Designing a nanobody against a Komagataeibacter cytochrome c

How does a nanobody grip a surface made largely of phenylalanine, proline, methionine and alanine? Such side chains offer no charges to pair with, so shape, nonpolar contact and hydrogen bonds to the backbone or nearby polar residues are the available means. A cytochrome c domain-containing protein from Komagataeibacter poses this problem.

Target sequence: MKKRLLAALFSLSLPAAPALAADGAALFQTNCSACHQADGQGVPGQFPPLAGRVSKIAATPEGRQYVIAVALNGLMGPITAAGNTYASFMPPFKTLPDDQIAAILNHVAGLPSGPDATVFTAEDVAAGRKESLTPPAVIEKRKALDAQHPLP

Starting nanobody: DVQLVESGGGSVQAGGSLRLSCAASGKLYSDDAYGWFRQAPGKEREGVAAGDAKGGTRYYADSVKGRFTVSLDNAENTVYLQMNSLKPEDTALYYCAAILRPRSAGKPNPRPLYWGQGTQVTVSS

Folding the sequences together gives this model.
Amino acid sequence: MKKRLLAALFSLSLPAAPALAADGAALFQTNCSACHQADGQGVPGQFPPLAGRVSKIAATPEGRQYVIAVALNGLMGPITAAGNTYASFMPPFKTLPDDQIAAILNHVAGLPSGPDATVFTAEDVAAGRKESLTPPAVIEKRKALDAQHPLP
Amino acid sequence: DVQLVESGGGSVQAGGSLRLSCAASGKLYSDDAYGWFRQAPGKEREGVAAGDAKGGTRYYADSVKGRFTVSLDNAENTVYLQMNSLKPEDTALYYCAAILRPRSAGKPNPRPLYWGQGTQVTVSS
């Protein structure tokens, strides 16, 4: 008489690999910290500080749009920030994916030692790409924003 | 360490051309940035032209767009600024700069920015 062997398939519930969120701290270290330093304090006279400044700029929708435009398109000075004048240029980072740029900017908004912010989204970055700006055009955007409220 | 040495400055009449060179003693990598800056007497230093060593991206100040061209010779590790249709307002000390991206993850770069000594450009009317 034929015995049917019931092979009990032990369902090993492998956890679904979570979709990895972009690591803003690691991306900042790789792409940004050479100039702005790991703590975002910059180098006076050479690279503007980000720590404590970008969170204030990003408090408004227009400020967030400006910060995104800087990250995507770069910036060619001169600018005044935290009482110092900066004549260097910042190169564009628009070859990075939208979620990576958003993660970087949320990390920057938490500098020097706070948690990453959640004020930037990949959708915000995607919208920012539709303004194909040059670094001089980003300066004009900065001037318009600064005229309403002086940037820190 | 990178050392930058500018050359090719001089005096020229308005409408003339000059080509500035910036020889780098250290290796520039494909994602490092380079730029040309200028400072006229009594003015702040301003950015003129910039790009990356990949060769894909070039930026110009509005005052020079269409007249100036920046380029890189990777084999000679040299950055150029071709200046055409020169105007008296282009008279300035011209600086080359290099901005180095990180080489090692997790370590800050203590010297991410290098400047040359400058080369004088004088445009007479």

All structures and effects on binding described here are computed, and none is measured in a laboratory. Residues are numbered sequentially along each chain, not by an antibody scheme. Each candidate is made from, and compared with, the baseline, the best design so far.

1. The starting nanobody has no reliable pose, so its contacts are unknown. What follows from the CDR3 swaps I99E and R101Q? Prediction: The pair is deleterious. The loop becomes more negative, but the pose remains unresolved and no contact explains the loss.

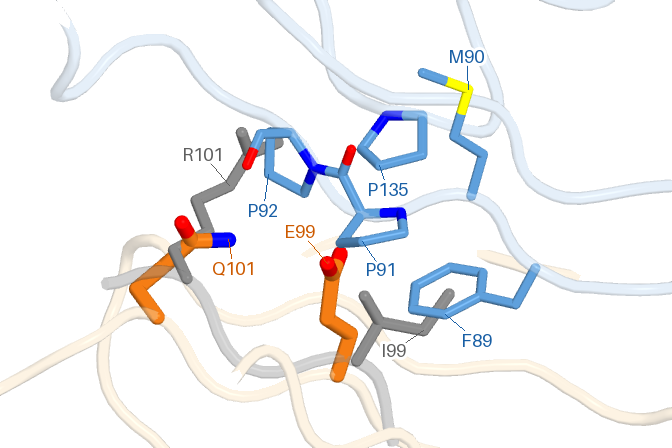
I99E and R101Q, with the old binder laid onto the new pose, show old side chains in gray, new ones in orange, and target residues including F89, P91 and P92 in blue. Only one of the repeated predictions is pictured each time, with dashes for its possible hydrogen bonds; only those that persist from model to model count as bonds in the text.

2. Still without known contacts, how does the nantibody fare with Y59R in CDR2 and K107P in CDR3? Prediction: The swaps are neutral and are not kept. The model still cannot place the binder with confidence.

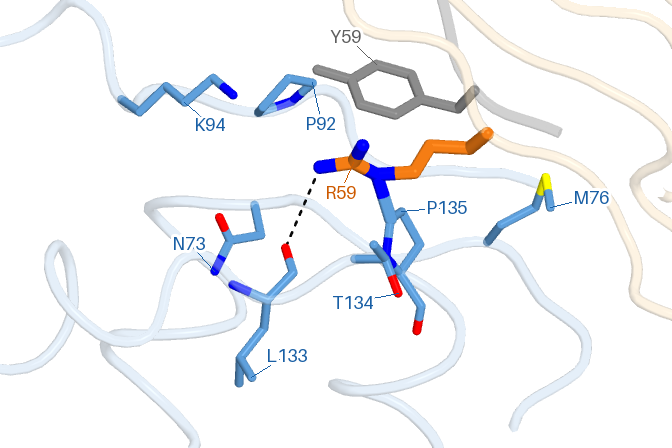
Y59R is shown with target P92, K94, T134 and P135.

3. What if the same unplaced binder takes D52F and Y59D in CDR2, with P110K in CDR3? Prediction: Modelled binding is far stronger, and this becomes the baseline. A pose emerges in which F52 lies against target F89, P91, P92 and P135, while D59 meets target T134 and P135. K110 has no consistent partner. Replacing a charge with a ring that covers nonpolar surface is the likeliest cause, although no swap is isolated.

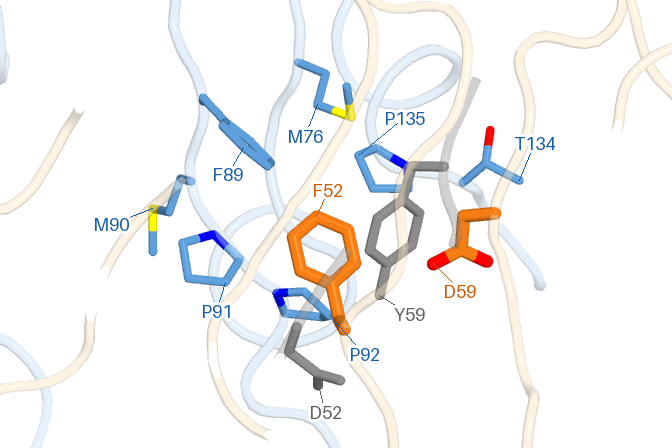
Y59D and D52F are shown with target F89, P91, P92, T134 and P135.

4. In CDR3, A98 grazes target F89, I99 rests on F89 and P91, and L113 on F47 and F89. What do A98S, I99L and L113G do? Prediction: The candidate is far less likely to bind and loses its defined pose. Glycine removes a side chain that touches two target rings, a plausible cost, but the other swaps may contribute.

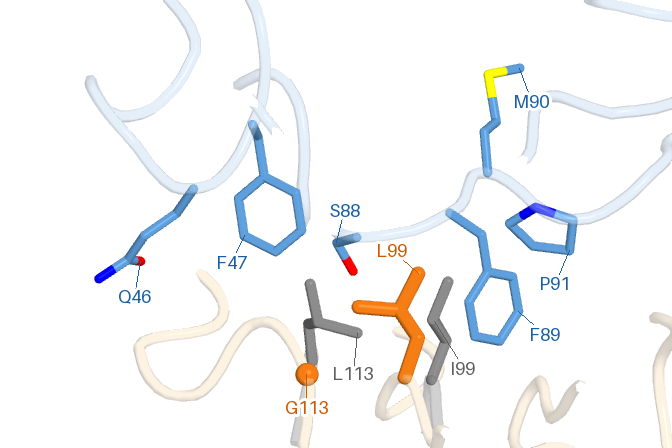
I99L and L113G are shown with target F47, F89 and P91.

5. A50 in CDR2 sits against target M76. How does A50I compare? Prediction: It scores below the baseline. I50 keeps M76 and reaches target F89 and P135, but the framework loses contacts: F37 with target M76, A61 with P136, and the Y60 backbone hydrogen bond to T134. The added bulk probably props the surfaces apart.

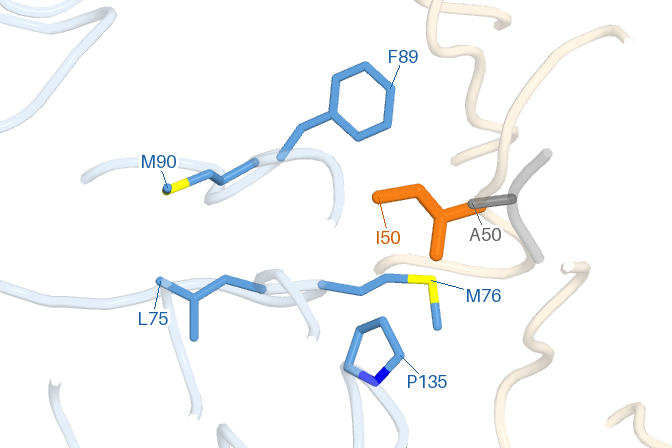
A50I is shown with target M76, F89 and P135.

6. G35 in CDR1 brushes target F89, and F52 covers F89 and the nearby prolines. What is the effect of G35I with F52L? Prediction: The pair is highly damaging, and no reliable pose remains. Isoleucine may crowd F89, or leucine may cover the prolines less well than a flat ring.

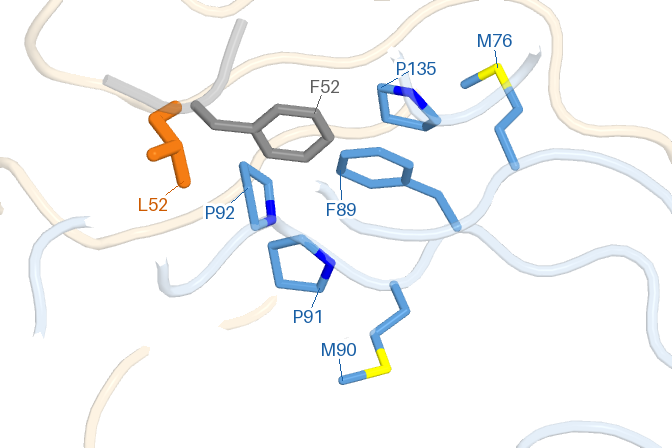
F52L is shown with target F89, P91, P92 and P135.

7. F52 and I99 both touch target F89 and P91, while D59 touches T134 and P135. How do F52P, D59Y and I99L fare together? Prediction: The candidate scores far below the baseline and cannot be placed confidently. Losing the F52 ring is a reasonable suspect, though the three effects cannot be separated here.

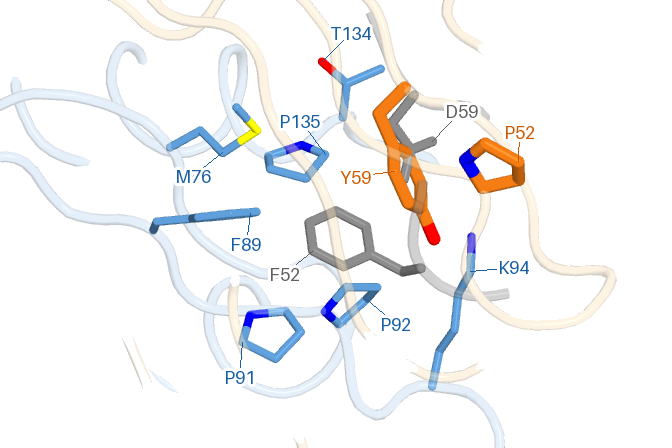
D59Y and F52P are shown with target F89, P91, P92, T134 and P135.

8. Y34 in CDR1 only skims target F89, as N109 in CDR3 does target A34. What comes of Y34W and N109Y? Prediction: Expected binding is much weaker. Both new rings stay marginal, with Y109 also brushing target S33. Binder A33 gains target F89, I99 gains F47 and L113 gains Q46, but L113 leaves F89, P102 leaves A34, and the Y60 hydrogen bond breaks. The larger rings may disturb how the binder sits.

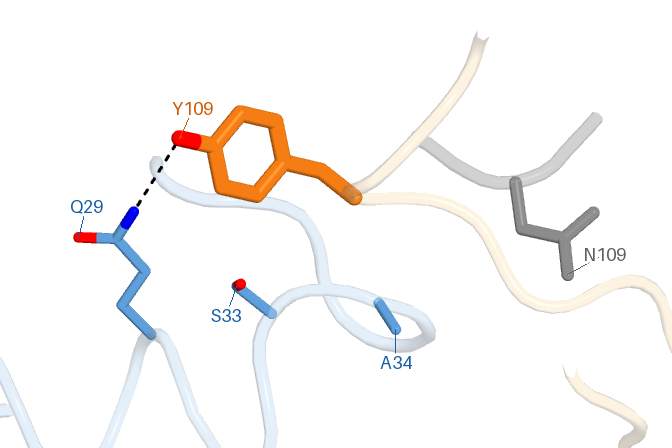
N109Y is shown with target Q29, S33 and A34, the old binder laid onto the new pose.

9. A33 in CDR1 contacts target P91. What does A33F do? Prediction: The swap is beneficial and joins the baseline. F33 keeps P91 and adds target F89 and P92. This lone swap earns the credit, probably because its ring spans nonpolar surface that a methyl group cannot reach.

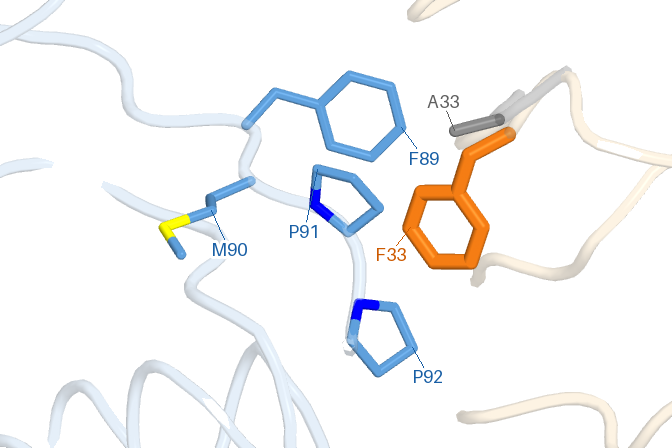
A33F is shown with target F89, M90, P91 and P92.

10. G35 lightly touches target M76 and F89, and T57 in CDR2 grazes target K94. What happens with G35A and T57I? Prediction: The pair is strongly deleterious. A35 presses on F89, while I57 finds no lasting contact. The pose shifts, parting binder F37 from target M76 and P102 from A34. Position 35 may lack room for even a methyl group, which fits G35I, though neither swap is tried alone.

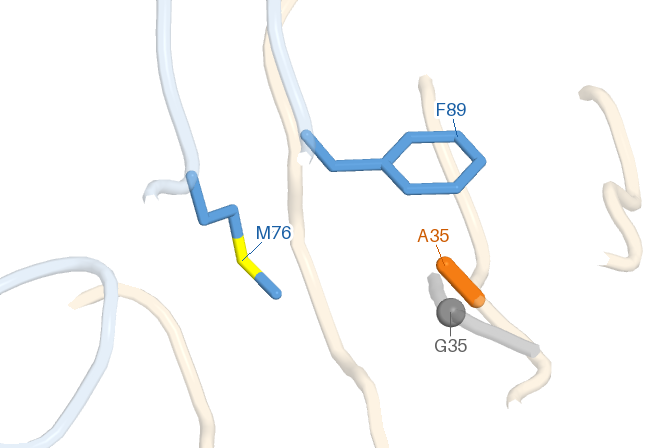
G35A is shown with target M76 and F89.

11. D59 lies against target T134 and P135, and R101 hydrogen-bonds to the backbone of target T30. How do D59Y and R101T fare? Prediction: They are advantageous, and both are carried forward. Y59 keeps the aspartate's contacts and adds target P92, whereas T101 has no regular partner. Binder R45 gains target A87, A50 gains F89, and R111 forms a backbone-to-backbone hydrogen bond with A34. Meanwhile P102 releases A34, and P112 releases C35 and F47. Tyrosine plausibly suits the prolines better than a carboxylate does, but rearranging CDR3 may matter too.

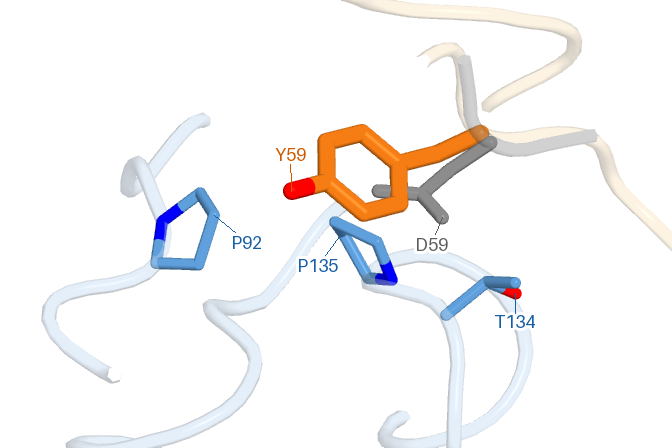
D59Y is shown with target P92, T134 and P135.

12. Y34 still skims target F89, and F52 now rests on P91 and P92. What follows from Y34W with F52R? Prediction: The candidate is less likely to bind. W34 remains marginal, and R52 hydrogen-bonds to the P92 backbone. Binder P112 regains target C35 and F47, and I99 trades F47 for P91, but A50 leaves F89 and the Y60 hydrogen bond is lost. A polar bond may be poor compensation for ring packing, although W34 could share the blame.

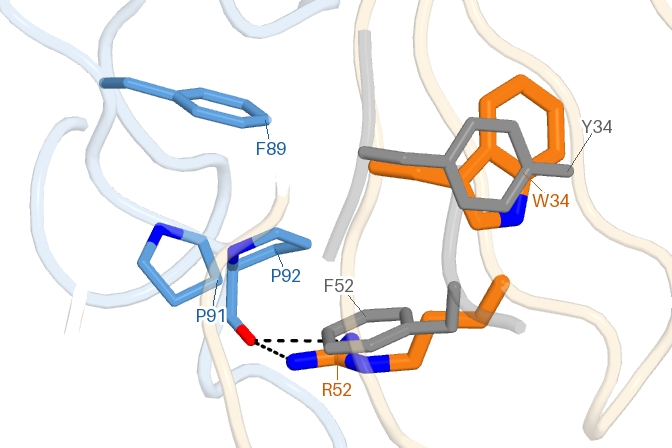
F52R and Y34W are shown with target F89, P91 and P92.

13. N109 makes glancing contact with target A34. What does N109P change? Prediction: It is tolerated, but the baseline stays. P109 is just as peripheral. Binder P108 gains target A34 and P112 gains C35 and F47, perhaps offsetting the loss of the R111 hydrogen bond, of A50 on F89 and of I99 on F47.

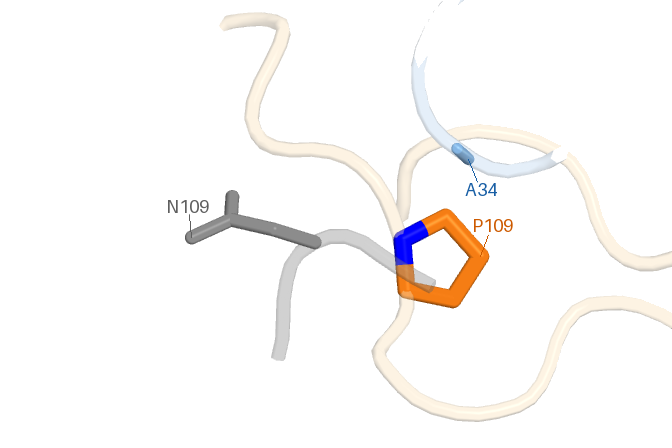
N109P is shown with target A34.

14. Y34 borders target F89, and A50 touches both M76 and F89. How do Y34K and A50L compare? Prediction: Computed binding is far weaker. K34 hardly engages, L50 adds target P135, and binder F37, L113 and W115 meet target S88. However, F33 loses P92, and Y60 and A61 again let go of T134 and P136. The resemblance to A50I suggests crowding at position 50, without clearing the lysine.

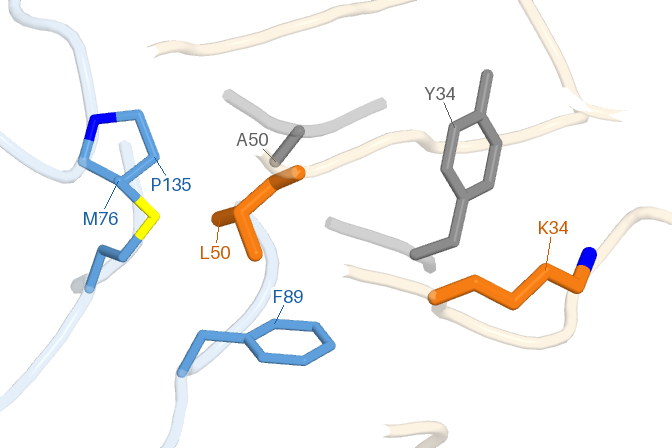
A50L and Y34K are shown with target M76, F89 and P135.

15. A50 meets target M76 and F89, while L113 nestles against F47 and F89 and makes a backbone hydrogen bond to Q46. What about A50L with L113R? Prediction: The pair is severely damaging, leaving no dependable pose. Bulk at position 50 and a charge beside the target's rings are both plausible causes.

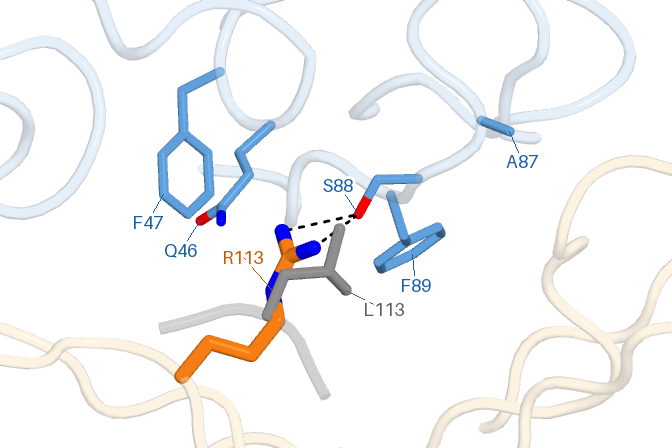
L113R is shown with target Q46, F47 and F89.

16. L28 in CDR1 has no persistent contact, and P112 in CDR3 just reaches target F47. What do L28I and P112K do? Prediction: The candidate scores about level with the baseline and is not kept. I28 stays uninvolved and K112 only brushes target Q46 and F47, so these side chains probably contribute little.

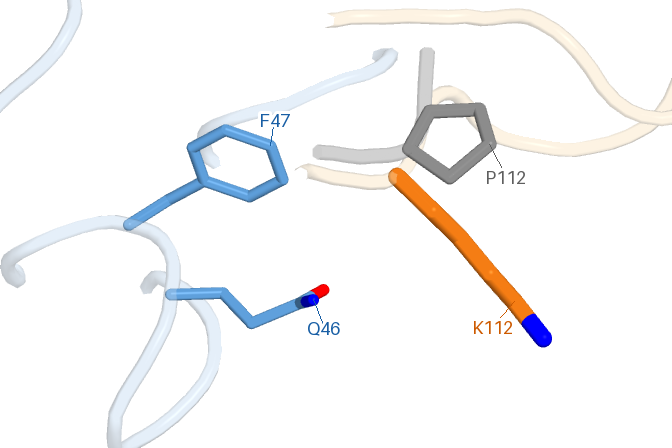
P112K is shown with target Q46 and F47.

The best design is candidate 11, which differs from the start by A33F, D52F, R101T and P110K, with position 59 back to tyrosine. Its predicted binding is far stronger than the start's, and its interface is modelled with confidence.

Final nanobody: DVQLVESGGGSVQAGGSLRLSCAASGKLYSDDFYGWFRQAPGKEREGVAAGFAKGGTRYYADSVKGRFTVSLDNAENTVYLQMNSLKPEDTALYYCAAILTPRSAGKPNKRPLYWGQGTQVTVSS

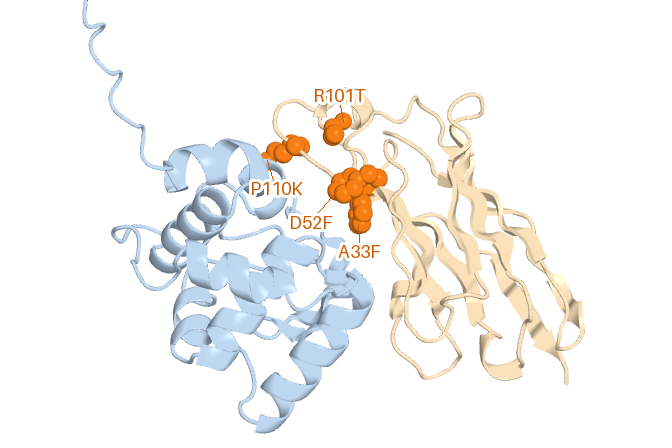
The whole final complex shows the target in pale blue and the binder in pale orange, with side chains that differ from the start as orange spheres.

The predictions favor aromatic side chains at binder positions 33, 52 and 59, covering target F89, P91, P92 and P135, with the clearest evidence for F33. The best design also keeps nonpolar I99 and L113 against target F47 and F89, and framework F37 against M76 and F89. Hydrogen bonds border this core, running from binder K110 to target Q37 and from the backbones of Y60, R111 and L113 to target T134, A34 and Q46, respectively.

Facing target M76 and F89, the model prefers small residues: alanine at binder position 50 and, less certainly, glycine at 35. Peripheral positions 28, 109 and 112 accept the swaps tried. Candidates that replace Y34, F52, I99 or L113 all score lower, though always with other swaps present. Above all, the predictions argue against bulk that gains local contacts while dislodging the framework.